# Side-chain preferences of a nanobody against an archaeal GYD family protein

A serine near the end of a helix is the landmark of this site on the target, a GYD family protein from Archaea. It offers its backbone for hydrogen bonding, in a surface that mixes hydrophobic and charged side chains. Every structure and every statement about binding here comes from computation, not from experiment.

Target sequence: MPVYVILGRYTQEGVAKIKTSPEKREAAQKVFESIGGALKDFYHTLGQHDFVAVCEAPDEEAMMKALLIIARKGEVRTETLTAIPADKGAEILKDLP

Starting nanobody (VHH) sequence: QVQLQESGGGLVQAGDSLRLSCAASGRTSSTLSMGWFRQAPGKEREFVAGILVANGKTHYADFVKGRFTISRDNVKNTVYLQMNSLKPEDTAVYYCAAFLLYFDDDDTDLDAYWGQGTQVTVSS

The predicted pose of the binder on its target:
């Protein structure tokens, strides 16, 4: 299943509700499950991003739906990277001359 | 709220087929999607198949694609999982799930409702 990395930042509204972050992570897991995906890992981060998440979704349409359901709360802003697991990357590299 | 009633599980041999059913009742008007998950002993619950209510688009886990088919009866608000070519590794409790998306003034809520589960056992 395709893998995505989400780089996130809290909005002013998200910071005001920061104590509910564990419940929000559980809510995000339900969102990914609702579109056939999964929230695989979540990390609070220091620096220009406030969190990083690793997730799976069946395709870009499903991923867009999950991101928009989450974004409609106005609590986070995200950047999303498509990701290739290291083992799959190694397989792809074998085909290079 | 929403109640999910599963049926169709049982004991079968490898290569057999089963059809699971899940009837949803209660306040179902905000249903985004329905789907099937499974849990084998000592393992985490995993996604099997899902269907979006609005357009009928389906999604499958990599391990079941091609063998299982999810479908939905919009009138009865019932989902089905047709499981063909069953393998011993498909042995698990299968759970129906419904995901309801609510909007209010300042928030978007997604609720998940789960059935009680139905046992599927595939012997070699």
């Amino acid at each position: 299943m395709p893998v995505y990395v989400i780089l996130g930042r809290y909005t002013q509204e998200g910071v005001a509700k920061i104590k509910t972050s564990p419940e929000k992570r559980e809510a995000a897991q339900k969102v990914f499950e609702s579109i056939g995906g999964a929230l695989k890992d979540f990390y609070h981060t220091l620096g220009q991003h406030d969190f990083v998440a690793v997730c799976e979704a069946p395709d870009e349409e499903a991923m867009m739906k999950a991101l928009l359901i989450i974004a409609r709360k106005g609590e986070v802003r995200t950047e999303t990277l498509t990701a290739i697991p290291a083992d799959k990357g190694a397989e792809i590299l074998k085909d290079l001359p | 709220q929403v109640q999910l009633q599963e049926s169709g599980g049982g004991l079968v041999q490898a290569g057999d087929s089963l059809r699971l059913s899940c009837a949803a009742s209660g306040r179902t008007s905000s249903t985004l999607s329905m789907g099937w998950f499974r849990q084998a002993p000592g393992k985490e619950r995993e996604f099997v198949a899902g269907i979006l209510v609005a357009n009928g688009k389906t999604h499958y886990a990599d391990f079941v694609k091609g063998r299982f088919t999810i479908s939905r009866d919009n009138v009865k608000n019932t989902v089905y999982l047709q499981m063909n070519s069953l393998k011993p590794e498909d042995t698990a409790v299968y759970y129906c799930a419904a995901f309801l998306l609510y909007f209010d003034d300042d928030d978007t809520d997604l609720d998940a409702y789960w059935g009680q589960g139905t046992q599927v056992t595939v012997s070699s």

Residues are numbered sequentially along each chain, not by an antibody convention. In the starting design, the target's serine, Ser34, forms a backbone hydrogen bond with binder Ser33 in CDR1 and lies against Phe99 and Leu110 of CDR3. The rest of CDR3 extends to target Ile69, Arg72 and Lys73 on another helix. In CDR2, Lys57 forms salt bridges with target Asp59 and Glu61, while the nanobody's framework meets target Met1, Glu33 and Gly36. This design is the first running best.

## 1. F99H + T108Q

With F99H + T108Q in CDR3, the nanobody is predicted to bind more weakly. Originally, Phe99 rests against target Glu33 and Ser34, and the backbone of Thr108 hydrogen-bonds to target Lys73. The variant cannot be placed reliably, so its contacts are unknown. A smaller, more polar ring may cover the helix less well, but either change could be responsible.

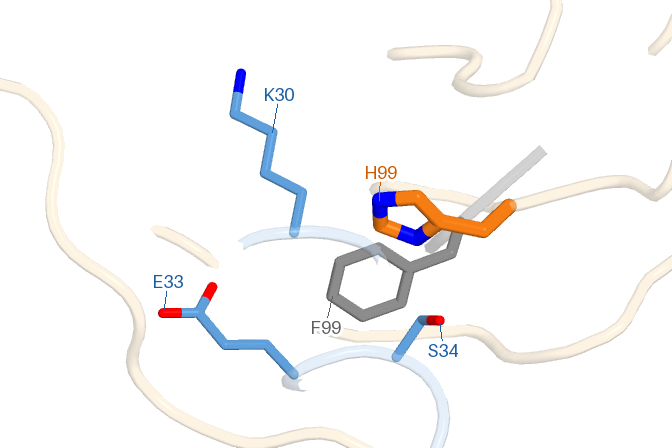
F99H near target Lys30, Glu33 and Ser34, with the old side chain in gray, the new one in orange and target residues in blue. Throughout, dashed lines are the polar contacts of just the one model drawn; the discussion ignores those that don't recur across predictions.

## 2. L52F

The CDR2 change L52F is predicted to boost binding greatly. Leu52 only grazes target Ser34 and Lys65, whereas phenylalanine settles against target Ile35 and Lys65. Both offer nonpolar surface, lysine through the hydrocarbon stem beneath its charge. Branched leucine probably fits this spot poorly, although that need not mean a ring is required. Phe52 is carried forward.

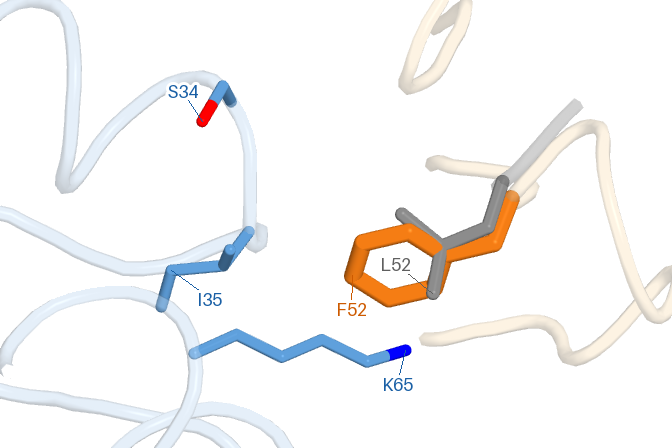
L52F beside target Ser34, Ile35 and Lys65.

## 3. S33Q + N55D

S33Q + N55D is computed to be unfavorable and is discarded. Gln33 keeps the hydrogen bond to target Ser34 and adds packing there, while binder Phe99 and Leu110 gain contacts with target Lys30. In CDR2, however, Asn55, which merely brushes target Lys65, becomes an aspartate close to target Glu61. Repulsion between the acids may outweigh the gains, though the bulkier glutamine could also carry a cost.

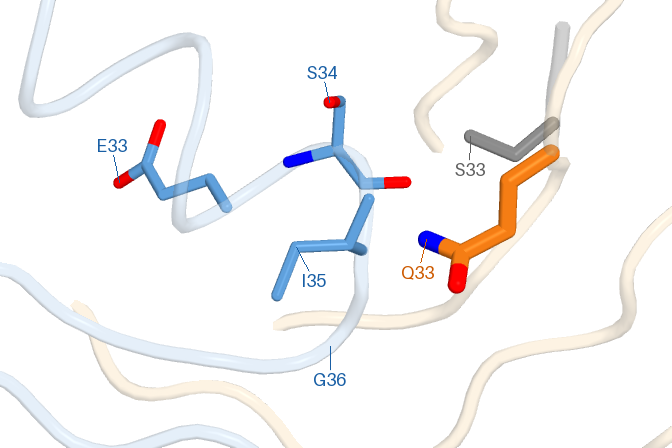
S33Q with target Glu33, Ser34, Ile35 and Gly36.

## 4. F99I + F103Y

When F99I + F103Y enters CDR3, the modelled interaction gets much weaker. In the running best, Phe99 covers target Glu33 and Ser34, and Phe103 leans on target Arg72. No dependable arrangement emerges for the variant. Isoleucine may be a poor substitute for a flat ring against the helix, but this pair alone cannot separate the changes.

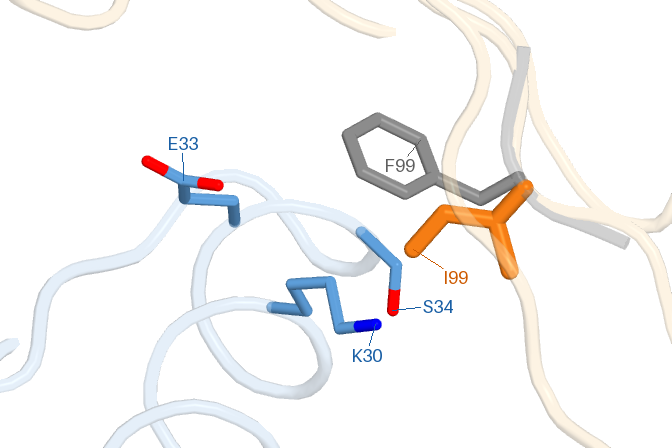
F99I laid onto the earlier design's pose, near target Lys30, Glu33 and Ser34.

## 5. K57S + L110M

The pair K57S + L110M is predicted to diminish binding. Serine gives up the salt bridges from CDR2 to target Asp59 and Glu61, leaving only a faint contact with target Lys65. Met110 in CDR3 meets target Lys30, Val31 and Ser34 just as leucine does. The lost charge pairing is therefore the likelier cause, and neither change is kept.

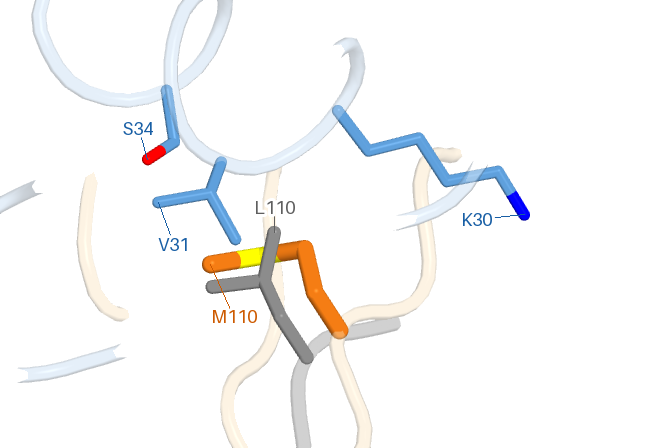
L110M against target Lys30, Val31 and Ser34.

## 6. S33R + F52Y

Combining S33R + F52Y is computed to be strongly unfavorable. Ser33 normally bonds to the backbone of target Ser34, with Phe52 against target Ile35 and Lys65, but the variant's position on the target is uncertain. Arginine may be too long for so close an approach, or the tyrosine hydroxyl may lack a partner.

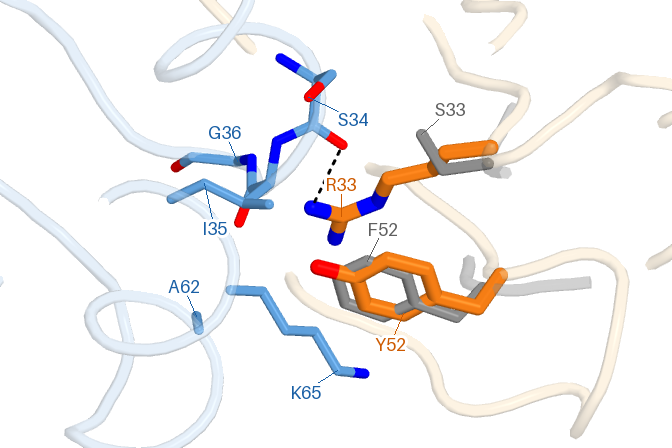
F52Y and S33R among target Ser34, Ile35, Gly36, Ala62 and Lys65.

## 7. S33T

With S33T alone, the nanobody is predicted to bind more weakly. Threonine preserves the hydrogen bond to the backbone of target Ser34 and adds packing against that residue, so the contacts do not explain the loss. Its extra methyl group may crowd a spot where CDR1 approaches the target's main chain. Serine stays.

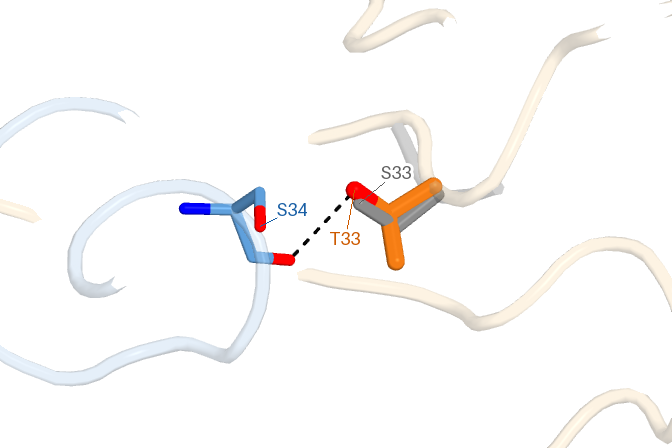
S33T next to target Ser34.

## 8. L110V

The CDR3 change L110V leaves predicted binding about the same. Valine retains target Lys30 and Val31 as neighbours and exchanges contact with target Ser34 for Ile69. This patch between the helices appears to accept either aliphatic side chain. The running best keeps Leu110.

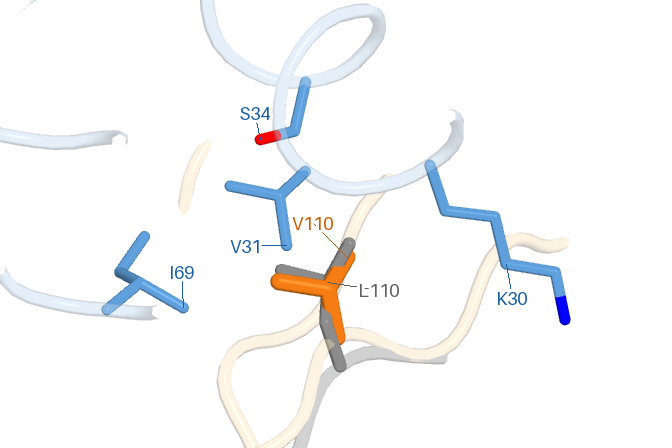
L110V with target Lys30, Val31, Ser34 and Ile69.

## 9. L32F + F103Y

With L32F + F103Y, the modelled interaction gets stronger. In CDR1, Leu32 scarcely reaches target Ser34 and Ile69, whereas Phe32 lies against both and also meets target Ile35 and Lys65, bridging the helices. Tyr103 rests on target Arg72 as phenylalanine does. The contacts suggest that Phe32 drives the gain, although it is not tested alone. Tolerance of tyrosine here also points toward F99I as the problem in variant 4. Both changes join the running best.

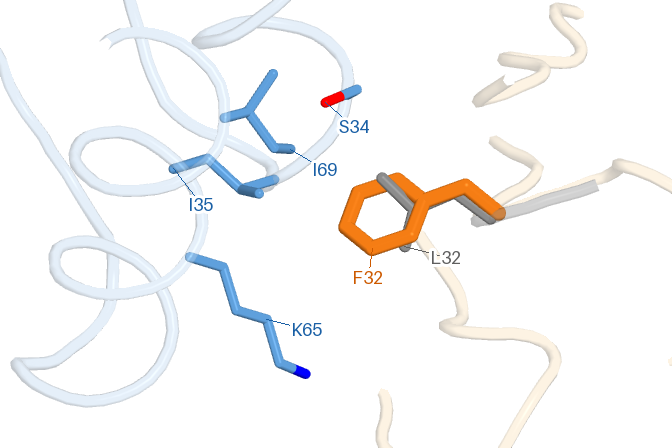
L32F beside target Ser34, Ile35, Lys65 and Ile69.

## 10. F52D + D104T

F52D + D104T is predicted to diminish binding sharply. Asp52 forms a salt bridge with target Lys65 but gives up the ring's packing against that lysine and target Ile35. Binder position 104 has no lasting target contact with either side chain, while nearby Asp107 gains packing against target Lys73. Plausibly, the salt bridge cannot repay the cost of drawing a carboxylate out of water beside a nonpolar surface.

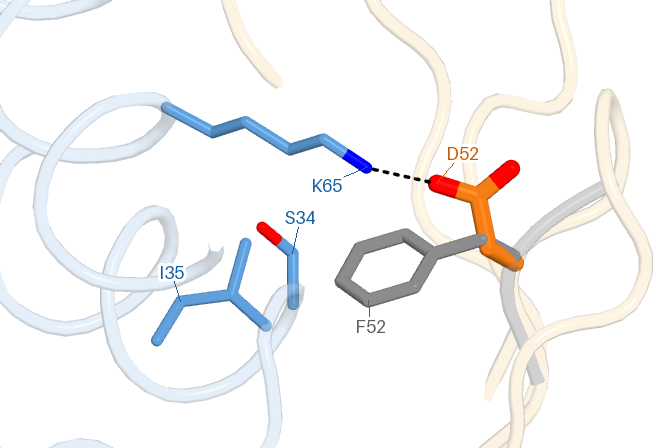
F52D near target Ser34, Ile35 and Lys65.

## 11. F32W + L110E

The variant F32W + L110E is predicted to bind far more weakly. It replaces both the ring that spans the target's helices and the leucine over target Val31, and it yields no trustworthy model of the complex. Tryptophan may overfill the space that phenylalanine occupies, and glutamate puts a charge on a largely nonpolar patch. Either could account for the result.

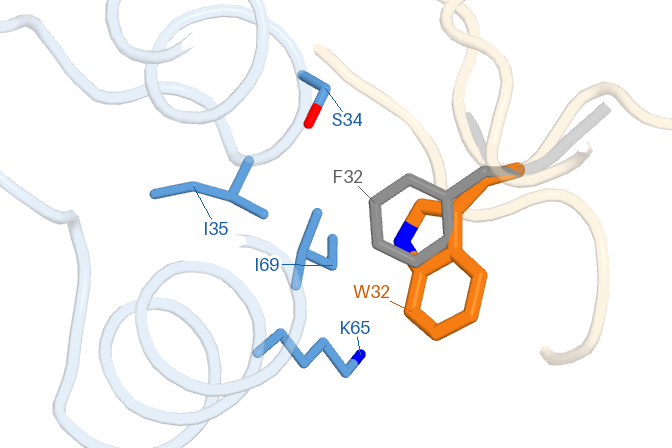
F32W laid onto the earlier design's pose, with target Ser34, Ile35, Lys65 and Ile69.

## 12. H59V + Y103W

H59V + Y103W is computed to be favorable. Val59 in CDR2 contacts target Pro58, as histidine does. Trp103 keeps tyrosine's contact with target Arg72 and extends to target Leu68 and Ile69. The CDR3 backbone also gains hydrogen bonds, from Asp105 and Thr108 to target Arg72 and from Asp107 to target Lys73. The broad indole may seat the loop against the helix, though valine could contribute too. Both changes are carried forward.

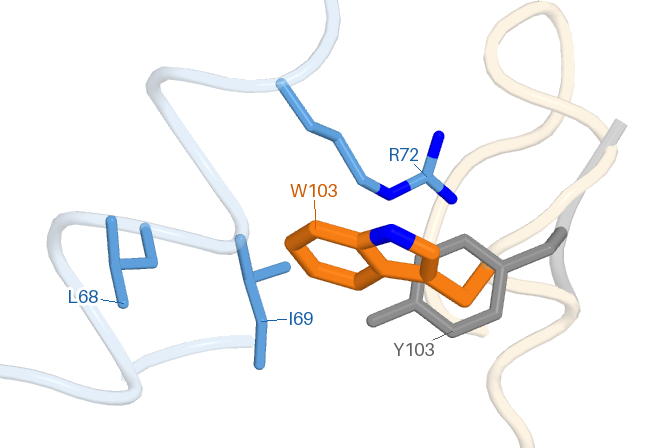
Y103W alongside target Leu68, Ile69 and Arg72.

## 13. W103L + A112E

After W103L + A112E in CDR3, the modelled interaction becomes much weaker. Leu103 reaches only target Arg72, and the loop's newly gained backbone hydrogen bonds disappear. Glu112 adds a salt bridge to alanine's contact with target Lys30, but also approaches the like charge of target Glu33. Lost packing and repulsion probably outweigh this bridge and another formed between binder Asp107 and target Lys73.

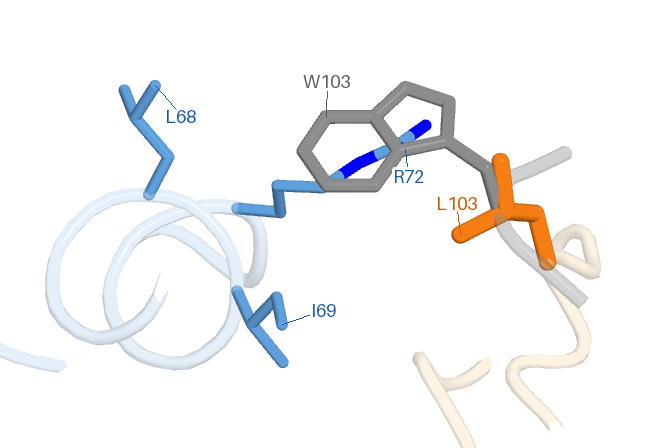
W103L with target Leu68, Ile69 and Arg72.

## 14. F52M

The single change F52M is computed to be roughly neutral. Methionine loses the ring's packing against target Ile35 and Lys65 and only skims target Ser34. Binder Phe32 and Trp103 also shed some contact. Meanwhile, CDR3 rearranges its hydrogen bonds to target Arg72, and its Asp107 gains a salt bridge with target Lys73. These shifts may compensate, but the local contacts do not explain why methionine matches phenylalanine when leucine, in an earlier background, does not. Phe52 is retained.

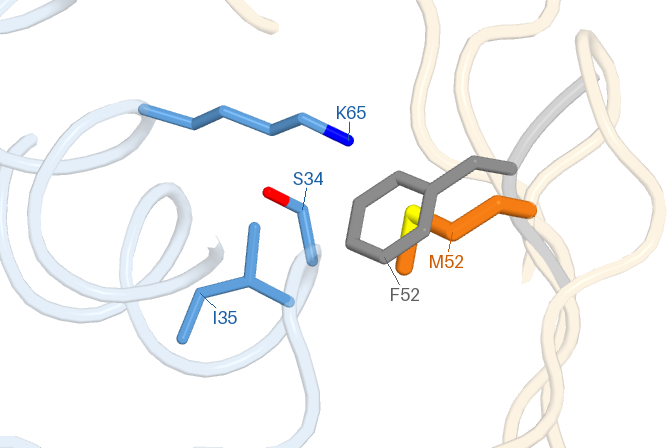
F52M beside target Ser34, Ile35 and Lys65.

## 15. K57F + F99A

Together, K57F + F99A are predicted to diminish binding severely. The first removes the charge that pairs with target Asp59 and Glu61, and the second removes the ring over target Glu33 and Ser34. The resulting complex is too uncertain for its contacts to be read, so the loss cannot be divided between them.

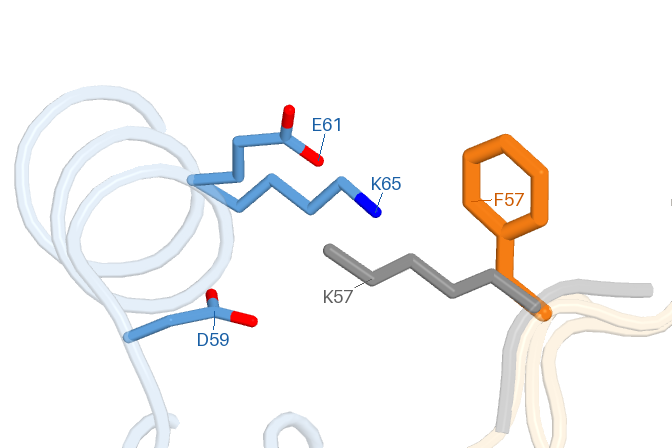
K57F laid onto the earlier design's pose, near target Asp59, Glu61 and Lys65.

## 16. L101E + D109Q

The CDR3 pair L101E + D109Q is computed to be highly unfavorable. Glu101 trades leucine's contact with target Ile69 for a salt bridge to target Arg72. Gln109 loses aspartate's contact with target Ala27 and its salt bridge to target Lys73. Binder Trp103 also comes away from target Leu68 and Ile69, and Phe32 from target Lys65, suggesting that the changes unsettle the surrounding hydrophobic cluster.

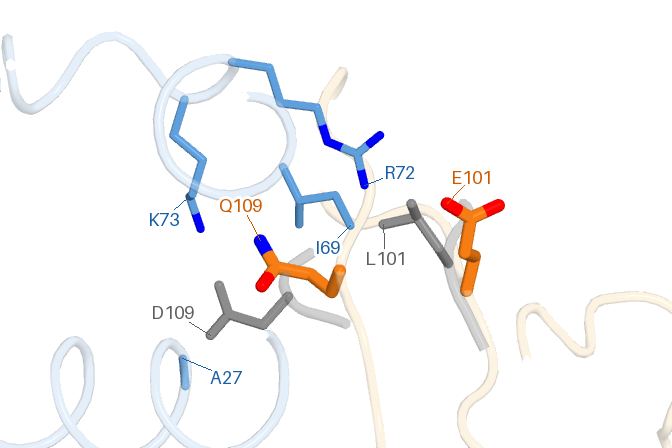
D109Q and L101E among target Ala27, Ile69, Arg72 and Lys73.

## 17. F32L + W103F

F32L + W103F restores the starting residues at both positions, and the nanobody is predicted to bind much more weakly. Leu32 again makes only glancing contact with target Ser34 and Ile69, and Phe103 meets target Arg72 alone. Backbone hydrogen bonds from binder Asp105 and Thr108 to that arginine vanish. Because Val59 remains, the result supports a role for Phe32 and Trp103 as a pair, without separating them.

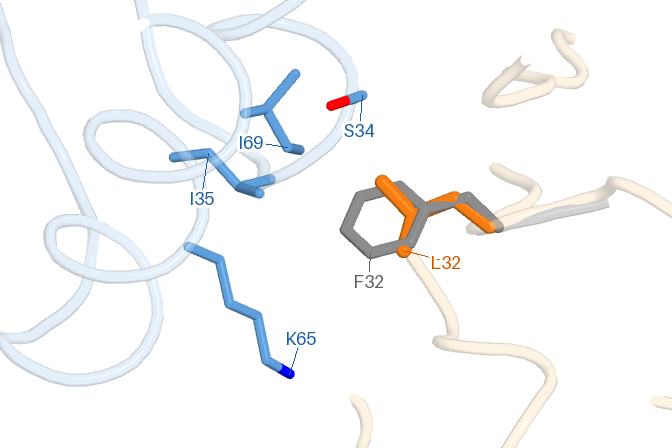
F32L with target Ser34, Ile35, Lys65 and Ile69.

## 18. F99L + D106M

With F99L + D106M in CDR3, the modelled interaction gets far weaker. The variant has no reliable placement on the target. Asp106 sits at the margin of the interface, hardly meeting target Arg72 and Lys73, whereas Phe99 lies directly on target Glu33 and Ser34. Losing the ring is thus the more plausible cause, and neither change is adopted.

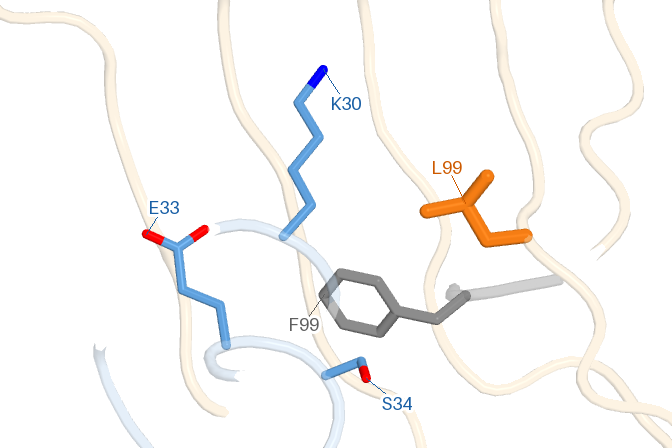
F99L near target Lys30, Glu33 and Ser34.

## The best design and what the predictions favor

Variant 12 is the best design overall. It differs from the start by L32F + L52F + H59V + F103W, is predicted to bind far more tightly, and has a confidently modelled interface.

Final sequence: QVQLQESGGGLVQAGDSLRLSCAASGRTSSTFSMGWFRQAPGKEREFVAGIFVANGKTVYADFVKGRFTISRDNVKNTVYLQMNSLKPEDTAVYYCAAFLLYWDDDDTDLDAYWGQGTQVTVSS

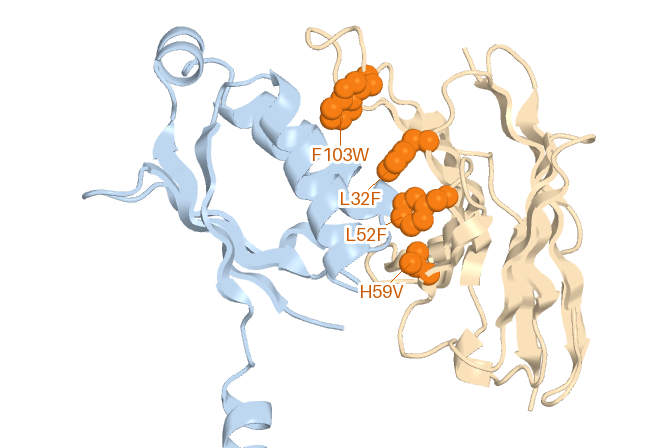
The whole final complex, with the target in pale blue, the binder in pale orange and the side chains that differ from the start as orange spheres.

The predictions favor well-fitted hydrophobic side chains across the target's helices. Binder Phe32 spans target Ile35 and Ile69, and Trp103 covers target Leu68, Ile69 and Arg72, with binder Leu101 alongside. Position 52 accepts phenylalanine or methionine, and position 110 leucine or valine. Phe99 appears worth preserving: every variant that replaces it loses a reliable placement, although each carries a second change.

Around this core, the favored binder has a small serine at position 33 for the backbone of target Ser34, Lys57 for target Asp59 and Glu61, and Asp109 for target Lys73. Its CDR3 backbone lies close enough to hydrogen-bond with target Arg72 and Lys73.

The predictions discourage enlarging Ser33 and, on the evidence of paired changes, placing acids at binder positions 52, 101 and 110 or near target Glu33 and Glu61. In these models, a new salt bridge at a changed position does not make up for the hydrophobic packing that the variant gives up.